The target is a DsrE family protein: MANIFMKSSWGSDDPTRAAMVFGHGNALARAGHSIRIFLVGEAAPLAIEAVRASLFPVGWPSLAEQWRECVALGVDILVCDACRQARGVTPESIKDSGARIGTPADFVAGVEWSDKIVAE

The starting nanobody, numbered sequentially along its chain: QWQLVESGGGLVQAGGSLRLSCTASGFTISDYMTAWYRQTAGNEREWVAFILSSGKIHYAKSVKGRFTISRDNAKNTVYLQMNSLKPEDTAVYYCATNMRSSDGVRRLHWGQGTPVTVSS

Predicted starting complex, target first:
């Protein structure tokens, strides 16, 4: 069992890459690891249900399905506060998604907490 | 100190109903996500339903329309109403919540489980 910090900046700009952090996070969580996912940049709007419902990776389950699985597995999903504000993502959307707001201090804490880091 | 206690499992004939309860002590259950899982012999645990702190609810495809998750904040309890039960619903049912561990990270914390047997 390891503490694994994962970072992704992919969103509507590349639906397959956007989904990878969740698909890999799900696999790692099922293997018994503690997972924290930190979403930055274009990944911040993934906290919006309508955005997740519209993104279909090539050859992978839908992004909405993979996000629900992460939440069900207890994966700790954080959304960059500056990135979400710049893109109009509300605190309500983030709470309704099962994620929470993350700051630069949370990013540092995640890196320091981790045994392994995976970036997408 | 916190505790999650499941109850309500038992033996029921196919087509019947059961209501499972997950009661929390030592924390406010509505502040976190609560999920019901089940595990059949020789298989991994699978989520069947969860309710977010916002009140938003999700169901696995295999139980949608038959199972209902709900929360009673006054009793600090989350319920799983299981209707139209089938033999394939036979499993140990677990309640879990994503409250913070001592290291500040949200992870799944499990109850002891309650067995459900559905006979043909």
């Amino acid at each position: 069992m390891a503490n694994i910090f994962m970072k992704s900046s992919w969103g509507s700009d590349d639906p397959t890459r956007a989904a990878m952090v969740f698909g890999h996070g799900n696999a790692l969580a099922r293997a018994g690891h503690s997972i924290r996912i930190f979403l930055v940049g274009e990944a911040a709007p993934l906290a919006i249900e309508a955005v997740r419902a519209s993104l279909f990776p090539v050859g992978w389950p839908s992004l909405a399905e993979q996000w629900r699985e992460c939440v069900a597995l207890g994966v700790d999903i954080l959304v960059c506060d500056a990135c979400r504000q710049a893109r109009g993502v509300t605190p309500e959307s983030i709470k309704d998604s099962g994620a929470r707001i993350g700051t630069p201090a949370d990013f540092v804490a995640g890196v320091e907490w981790s045994d392994k880091i995976v970036a997408e | 100190q916190w505790q999650l206690v499941e109850s309500g499992g038992g033996l029921v004939q196919a087509g019947g109903s059961l209501r499972l309860s997950c009661t929390a002590s030592g924390f406010t259950i509505s502040d976190y996500m609560t999920a019901w899982y089940r595990q059949t012999a020789g298989n991994e645990r699978e989520w069947v339903a969860f309710i977010l702190s916002s009140g938003k609810i999700h169901y696995a495809k295999s139980v949608k329309g038959r199972f209902t998750i709900s929360r009673d904040n006054a009793k600090n309890t989350v319920y799983l109403q299981m209707n139209s039960l089938k033999p394939e619903d036979t499993a140990v049912y677990y309640c879990a919540t994503n409250m913070r561990s001592s290291d500040g990270v949200r992870r799944l914390h499990w109850g002891q489980g309650t067995p459900v047997t559905v006979s043909s």

All structures and binding effects here are model predictions, not experimental findings.

## S54→N

Problem: Suppose S54→N enters CDR2 of the starting nanobody, our first template. What happens to binding?

Solution: It is predicted to weaken sharply. S54 rests against target K95 and D96 and hydrogen-bonds to D96. With asparagine, no reliable binding arrangement emerges, so a poor fit for the larger side chain is only a guess.

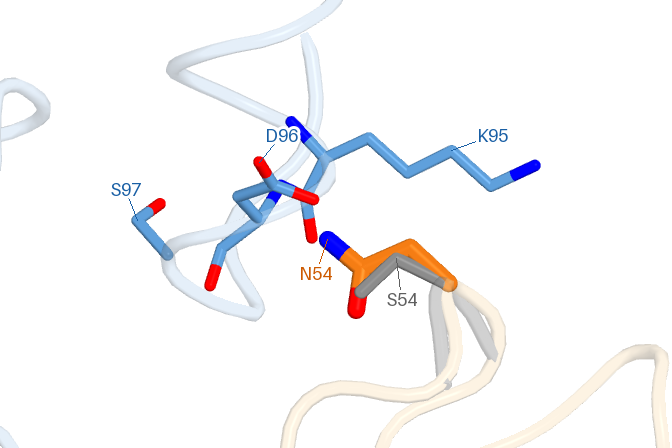
S54→N overlaid on the template's pose, with the old side chain gray, the new one orange, and target K95, D96 and S97 blue. Dashes in these pictures mark polar contacts in a single prediction; the text follows the consensus of the predictions, so the two can differ.

## R106→W

Problem: Would R106→W, in CDR3, bind better or worse than the template?

Solution: Far worse, by prediction. Tryptophan still lies against target D76 and R100 and removes a positive charge near the latter. However, binder Y37, D103 and R107 lose hydrogen bonds to target L73, W113 and N3, respectively, suggesting that the ring unsettles the wider interface.

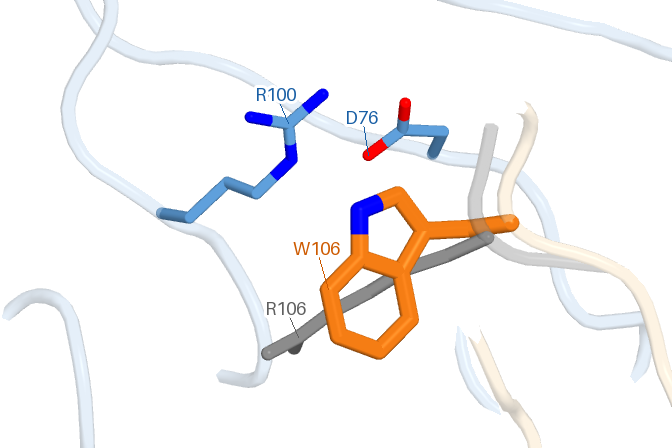
R106→W beside target D76 and R100.

## L108→I

Problem: Judge L108→I, in CDR3: does binding drop?

Solution: Yes, predicted binding drops. Both isomers contact target L73 and G74, but binder D103 loses its hydrogen bond to target W113, and binder R106 stops packing against target R100. Branching nearer the backbone may shift the loop.

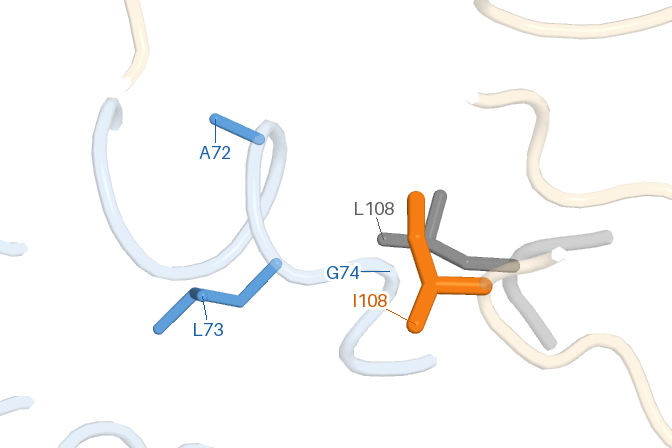
L108→I beside target A72, L73 and G74.

## R106→D

Problem: Does binding get worse or better with R106→D?

Solution: Worse, the model predicts. Aspartate forms a salt bridge with target R36 but sits near the likewise negative target D76. Binder D103 and V105 also lose their contacts with target W113. These costs seem to outweigh the new pairing.

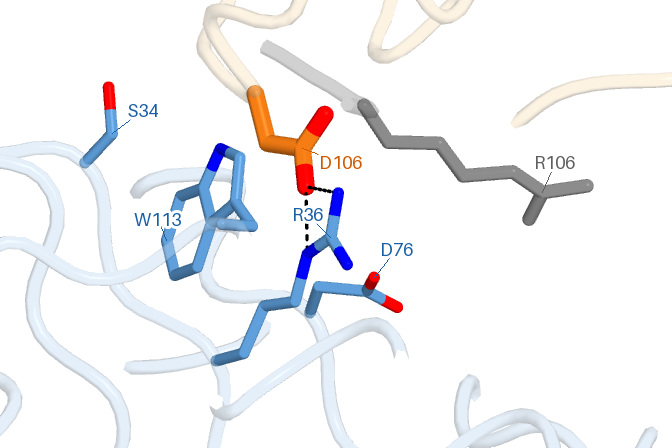
R106→D near target S34, R36, D76 and W113, with the template overlaid on the new pose.

## S54→H

Problem: With S54→H, does the binder become less sticky toward the target?

Solution: Yes, it is predicted to be much less sticky. Histidine keeps touching target K95 but loses both packing and hydrogen bonding with D96. Binder R106 also lets go of target D76 and R100. The ring may be too bulky for serine's place.

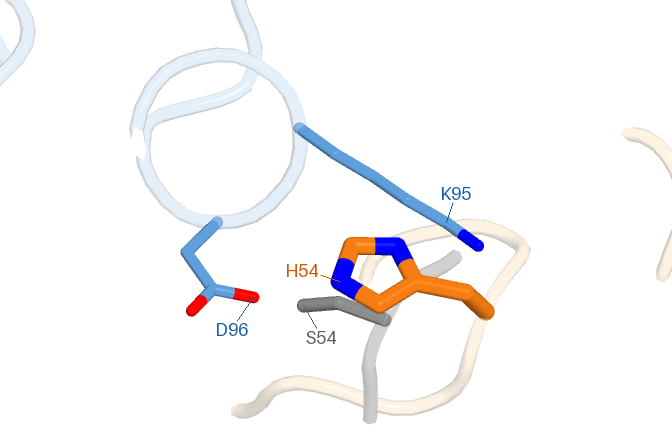
S54→H beside target K95 and D96.

## L52→E

Problem: Suppose L52→E is introduced into CDR2. What happens to binding?

Solution: It is expected to weaken greatly. L52 leans on target G98, whereas the glutamate design cannot be placed with confidence. Burying a charge there could be costly, but there are no new contacts to confirm this.

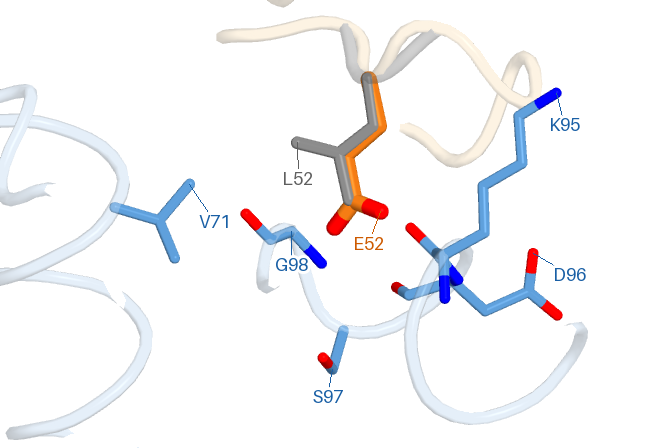
L52→E overlaid on the template's pose, near target V71 and K95 through G98.

## F50→Y

Problem: Would F50→Y, in CDR2, bind better or worse than the template?

Solution: Neither; predicted binding is about the same. F50 covers target R68, V71 and A72. Tyrosine keeps the latter two and trades packing against R68 for a hydrogen bond to its backbone. Binder Y37 loses its bond to the target L73 backbone, perhaps offsetting any gain. The template keeps F50.

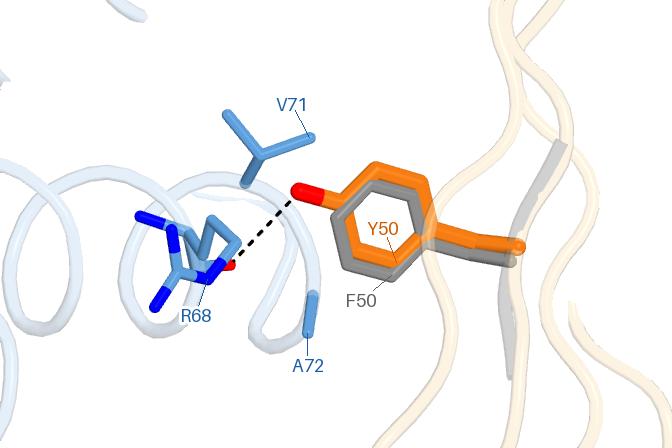
F50→Y beside target R68, V71 and A72.

## L108→V

Problem: Judge L108→V: does binding drop?

Solution: Yes, computed binding drops steeply. The shorter valine only grazes target L73 and G74, and binder D103 and R107 lose hydrogen bonds to target W113 and N3. A new salt bridge from binder R106 to target D76 apparently cannot compensate.

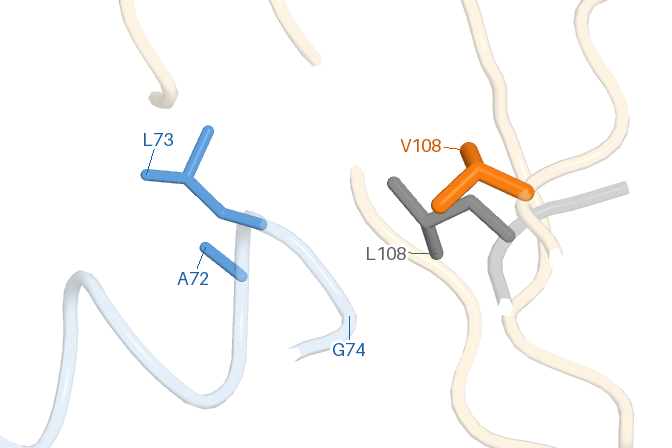
L108→V beside target A72, L73 and G74.

## F50→L

Problem: Can you tell whether binding gets worse or better with F50→L?

Solution: Neither, by prediction, so F50 stays. Leucine retains target A72 but not R68 or V71, and binder Y37 loses its bond to target L73. An aromatic ring seems dispensable here.

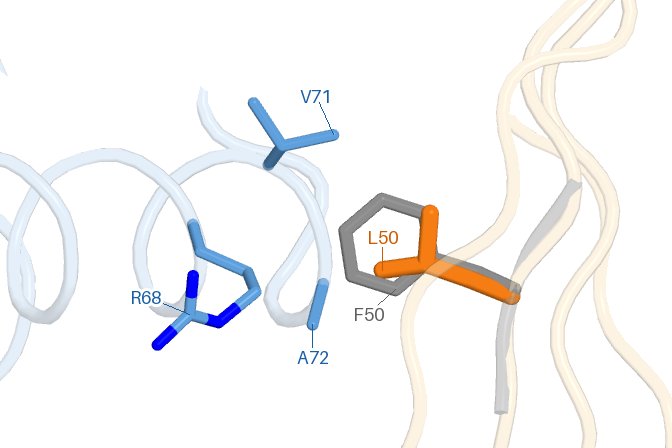
F50→L beside target R68, V71 and A72.

## L108→D

Problem: With L108→D, does the binder become less sticky?

Solution: Yes, far less sticky in the model. Aspartate gives up target L73 and G74 and finds no lasting partner, while binder D103 and V105 lose target W113. Contacts gained elsewhere, including a salt bridge from binder K61 to target E65, seem a poor substitute for leucine's nonpolar fit.

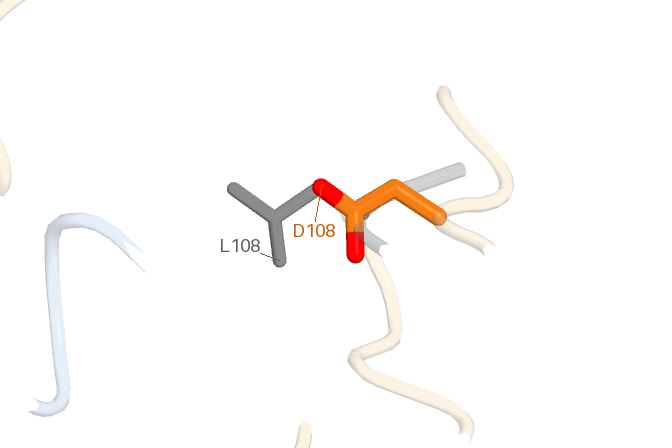
L108→D with the template overlaid on the new pose and no target residue near enough to draw.

## F50→M

Problem: Suppose F50→M is introduced. What happens to binding?

Solution: It is predicted to improve, and this design becomes the template. Methionine meets target R68, V71 and A72, as phenylalanine does, while binder Y37 loses its bond to target L73 and binder L52 leaves target G98. These contacts do not explain the gain; a long, flexible side chain may simply fit the helix better.

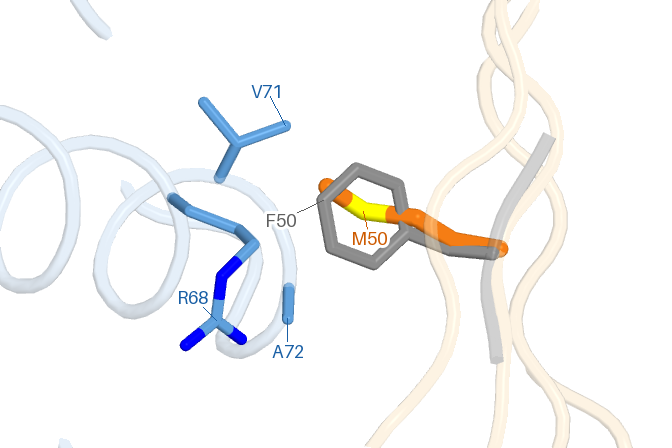
F50→M beside target R68, V71 and A72.

## R100→L

Problem: Would R100→L, in the binder's CDR3, bind better or worse than the template?

Solution: Better, by prediction, so the template now carries M50 and L100. The binder's arginine sits near the target's own R100; leucine merely brushes it, probably relieving repulsion. Binder G104 gains backbone hydrogen bonds to target R36 and R100, and binder V105 reaches target D76, although binder M33 and K56 lose packing against target A72 and D96.

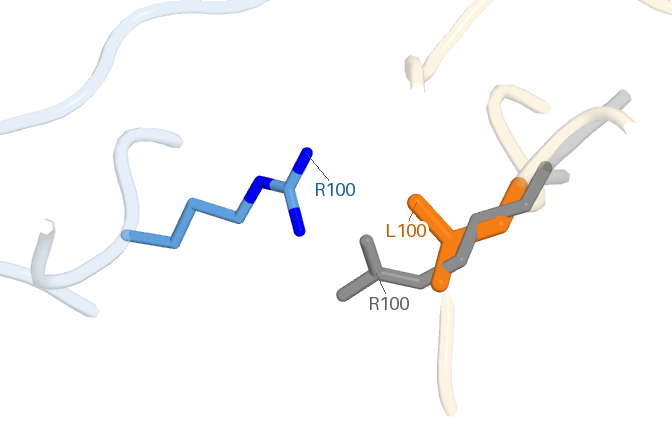
Binder R100→L beside target R100.

## V105→I

Problem: Judge V105→I, in CDR3: does binding drop?

Solution: No, predicted binding holds steady. Isoleucine keeps valine's contacts with target D76 and W113 and adds R36. The extra carbon seems tolerated without benefit, and V105 stays.

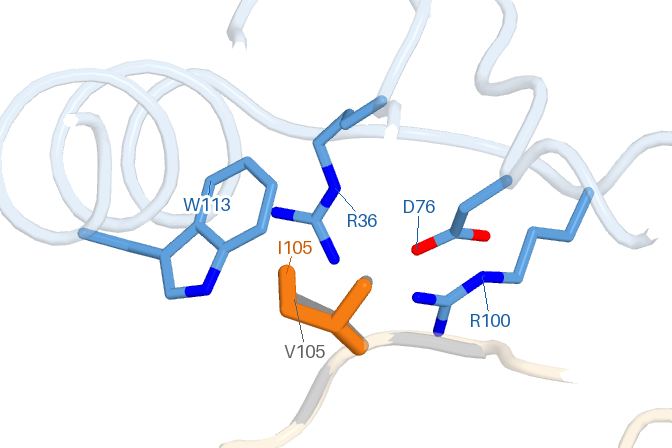
V105→I among target R36, D76, R100 and W113.

## H58→Y

Problem: Does binding get worse or better with H58→Y, in CDR2?

Solution: Neither is expected. Both rings lie against target R68 and appear to do the same job. The template keeps H58.

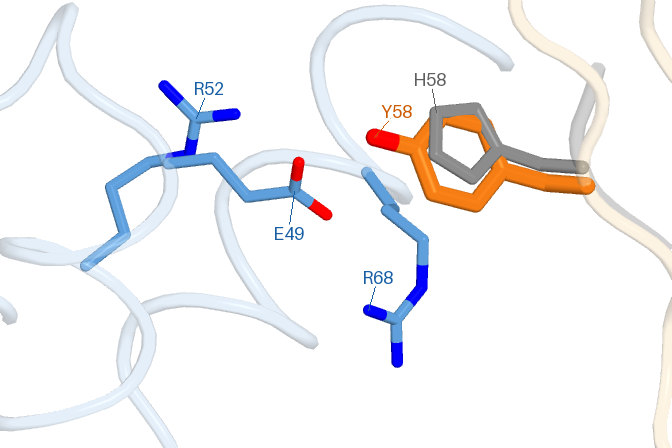
H58→Y near target E49, R52 and R68.

## R107→Y

Problem: With R107→Y, in CDR3, does the binder become less sticky?

Solution: Yes, less sticky by prediction. Arginine hydrogen-bonds to target N3 and S34, whereas tyrosine makes no stable contact. Binder D103 and G104 also lose bonds to target W113 and R100. Although binder R106 gains a salt bridge with target D76, the loop seems to lose an anchor.

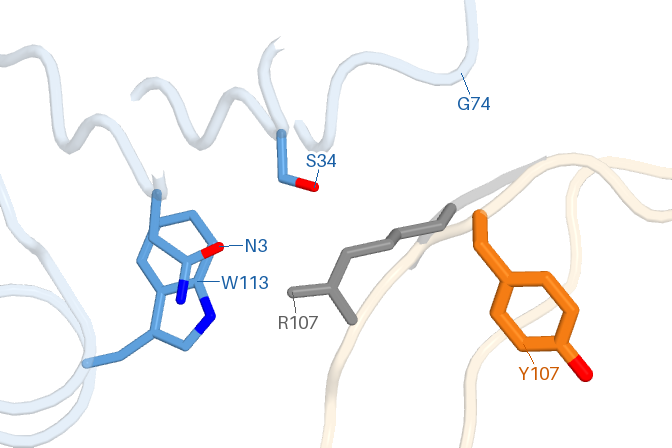
R107→Y near target N3, S34, G74 and W113.

## R106→S

Problem: Suppose R106→S is introduced. What happens to binding?

Solution: It is predicted to weaken greatly. Serine still touches target D76 but loses the backbone hydrogen bond to it and the packing against target R100. Binder D103, G104 and V105 lose contacts too. Since tryptophan and aspartate also fall short, arginine's long, flexible shape may brace this loop.

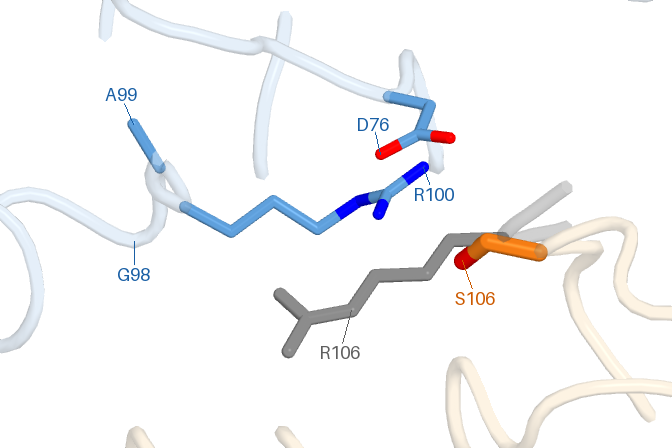
R106→S near target D76, G98, A99 and R100.

## S54→E

Problem: Would S54→E bind better or worse than the template?

Solution: Much worse, the model predicts. Glutamate keeps target K95 but replaces serine's hydrogen bond to D96 with a nearby like charge. Repulsion probably adds to the size problem suggested by asparagine and histidine.

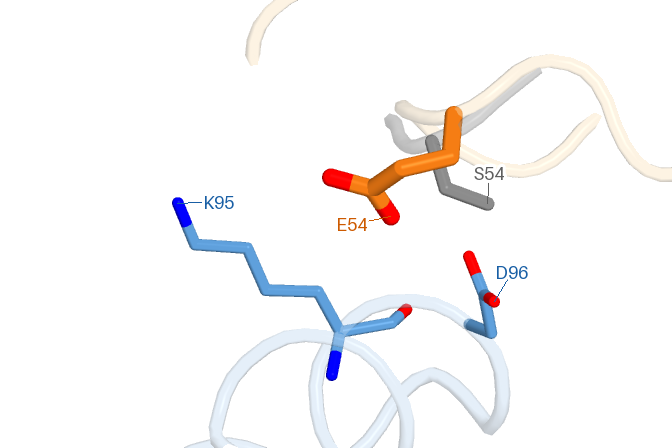
S54→E beside target K95 and D96.

## What this target wants

The best design by prediction carries F50→M and R100→L: QWQLVESGGGLVQAGGSLRLSCTASGFTISDYMTAWYRQTAGNEREWVAMILSSGKIHYAKSVKGRFTISRDNAKNTVYLQMNSLKPEDTAVYYCATNMLSSDGVRRLHWGQGTPVTVSS

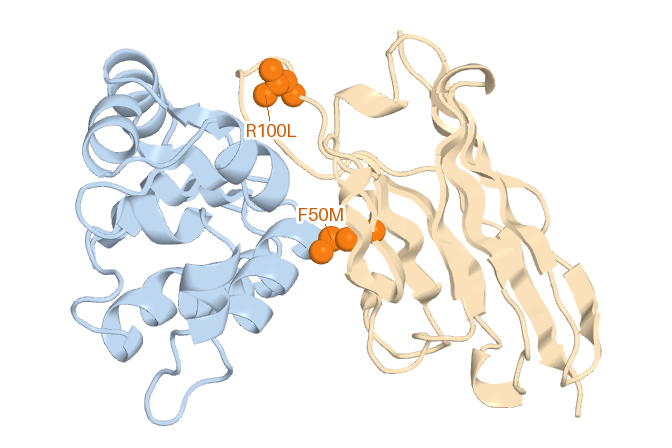
The final complex, with the target pale blue, the binder pale orange, and the side chains from F50→M and R100→L as orange spheres.

Against target R68, V71 and A72, the predictions favor methionine at binder position 50 over phenylalanine, tyrosine or leucine. Binder M33, Y37, W47 and H58 also contact this helix, with tyrosine serving about equally at 58. Binder E44 and K56 form salt bridges with target R30 and E49, though their importance is untested.

In CDR2, the predictions favor a small hydrogen-bonding serine at 54, facing target D96. In CDR3, they favor uncharged leucine over arginine at 100, valine or isoleucine at 105, arginines at 106 and 107, and leucine at 108 against target L73 and G74.

They disfavor larger residues at binder position 54, glutamate at 52, and shorter, beta-branched or acidic residues at 108. Every CDR3 change with weaker predicted binding loses the hydrogen bond from binder D103 to target W113, so that bond looks worth preserving. Removing a like charge near target R100 is favored at binder position 100 but not at 106, where the arginine also supplies packing.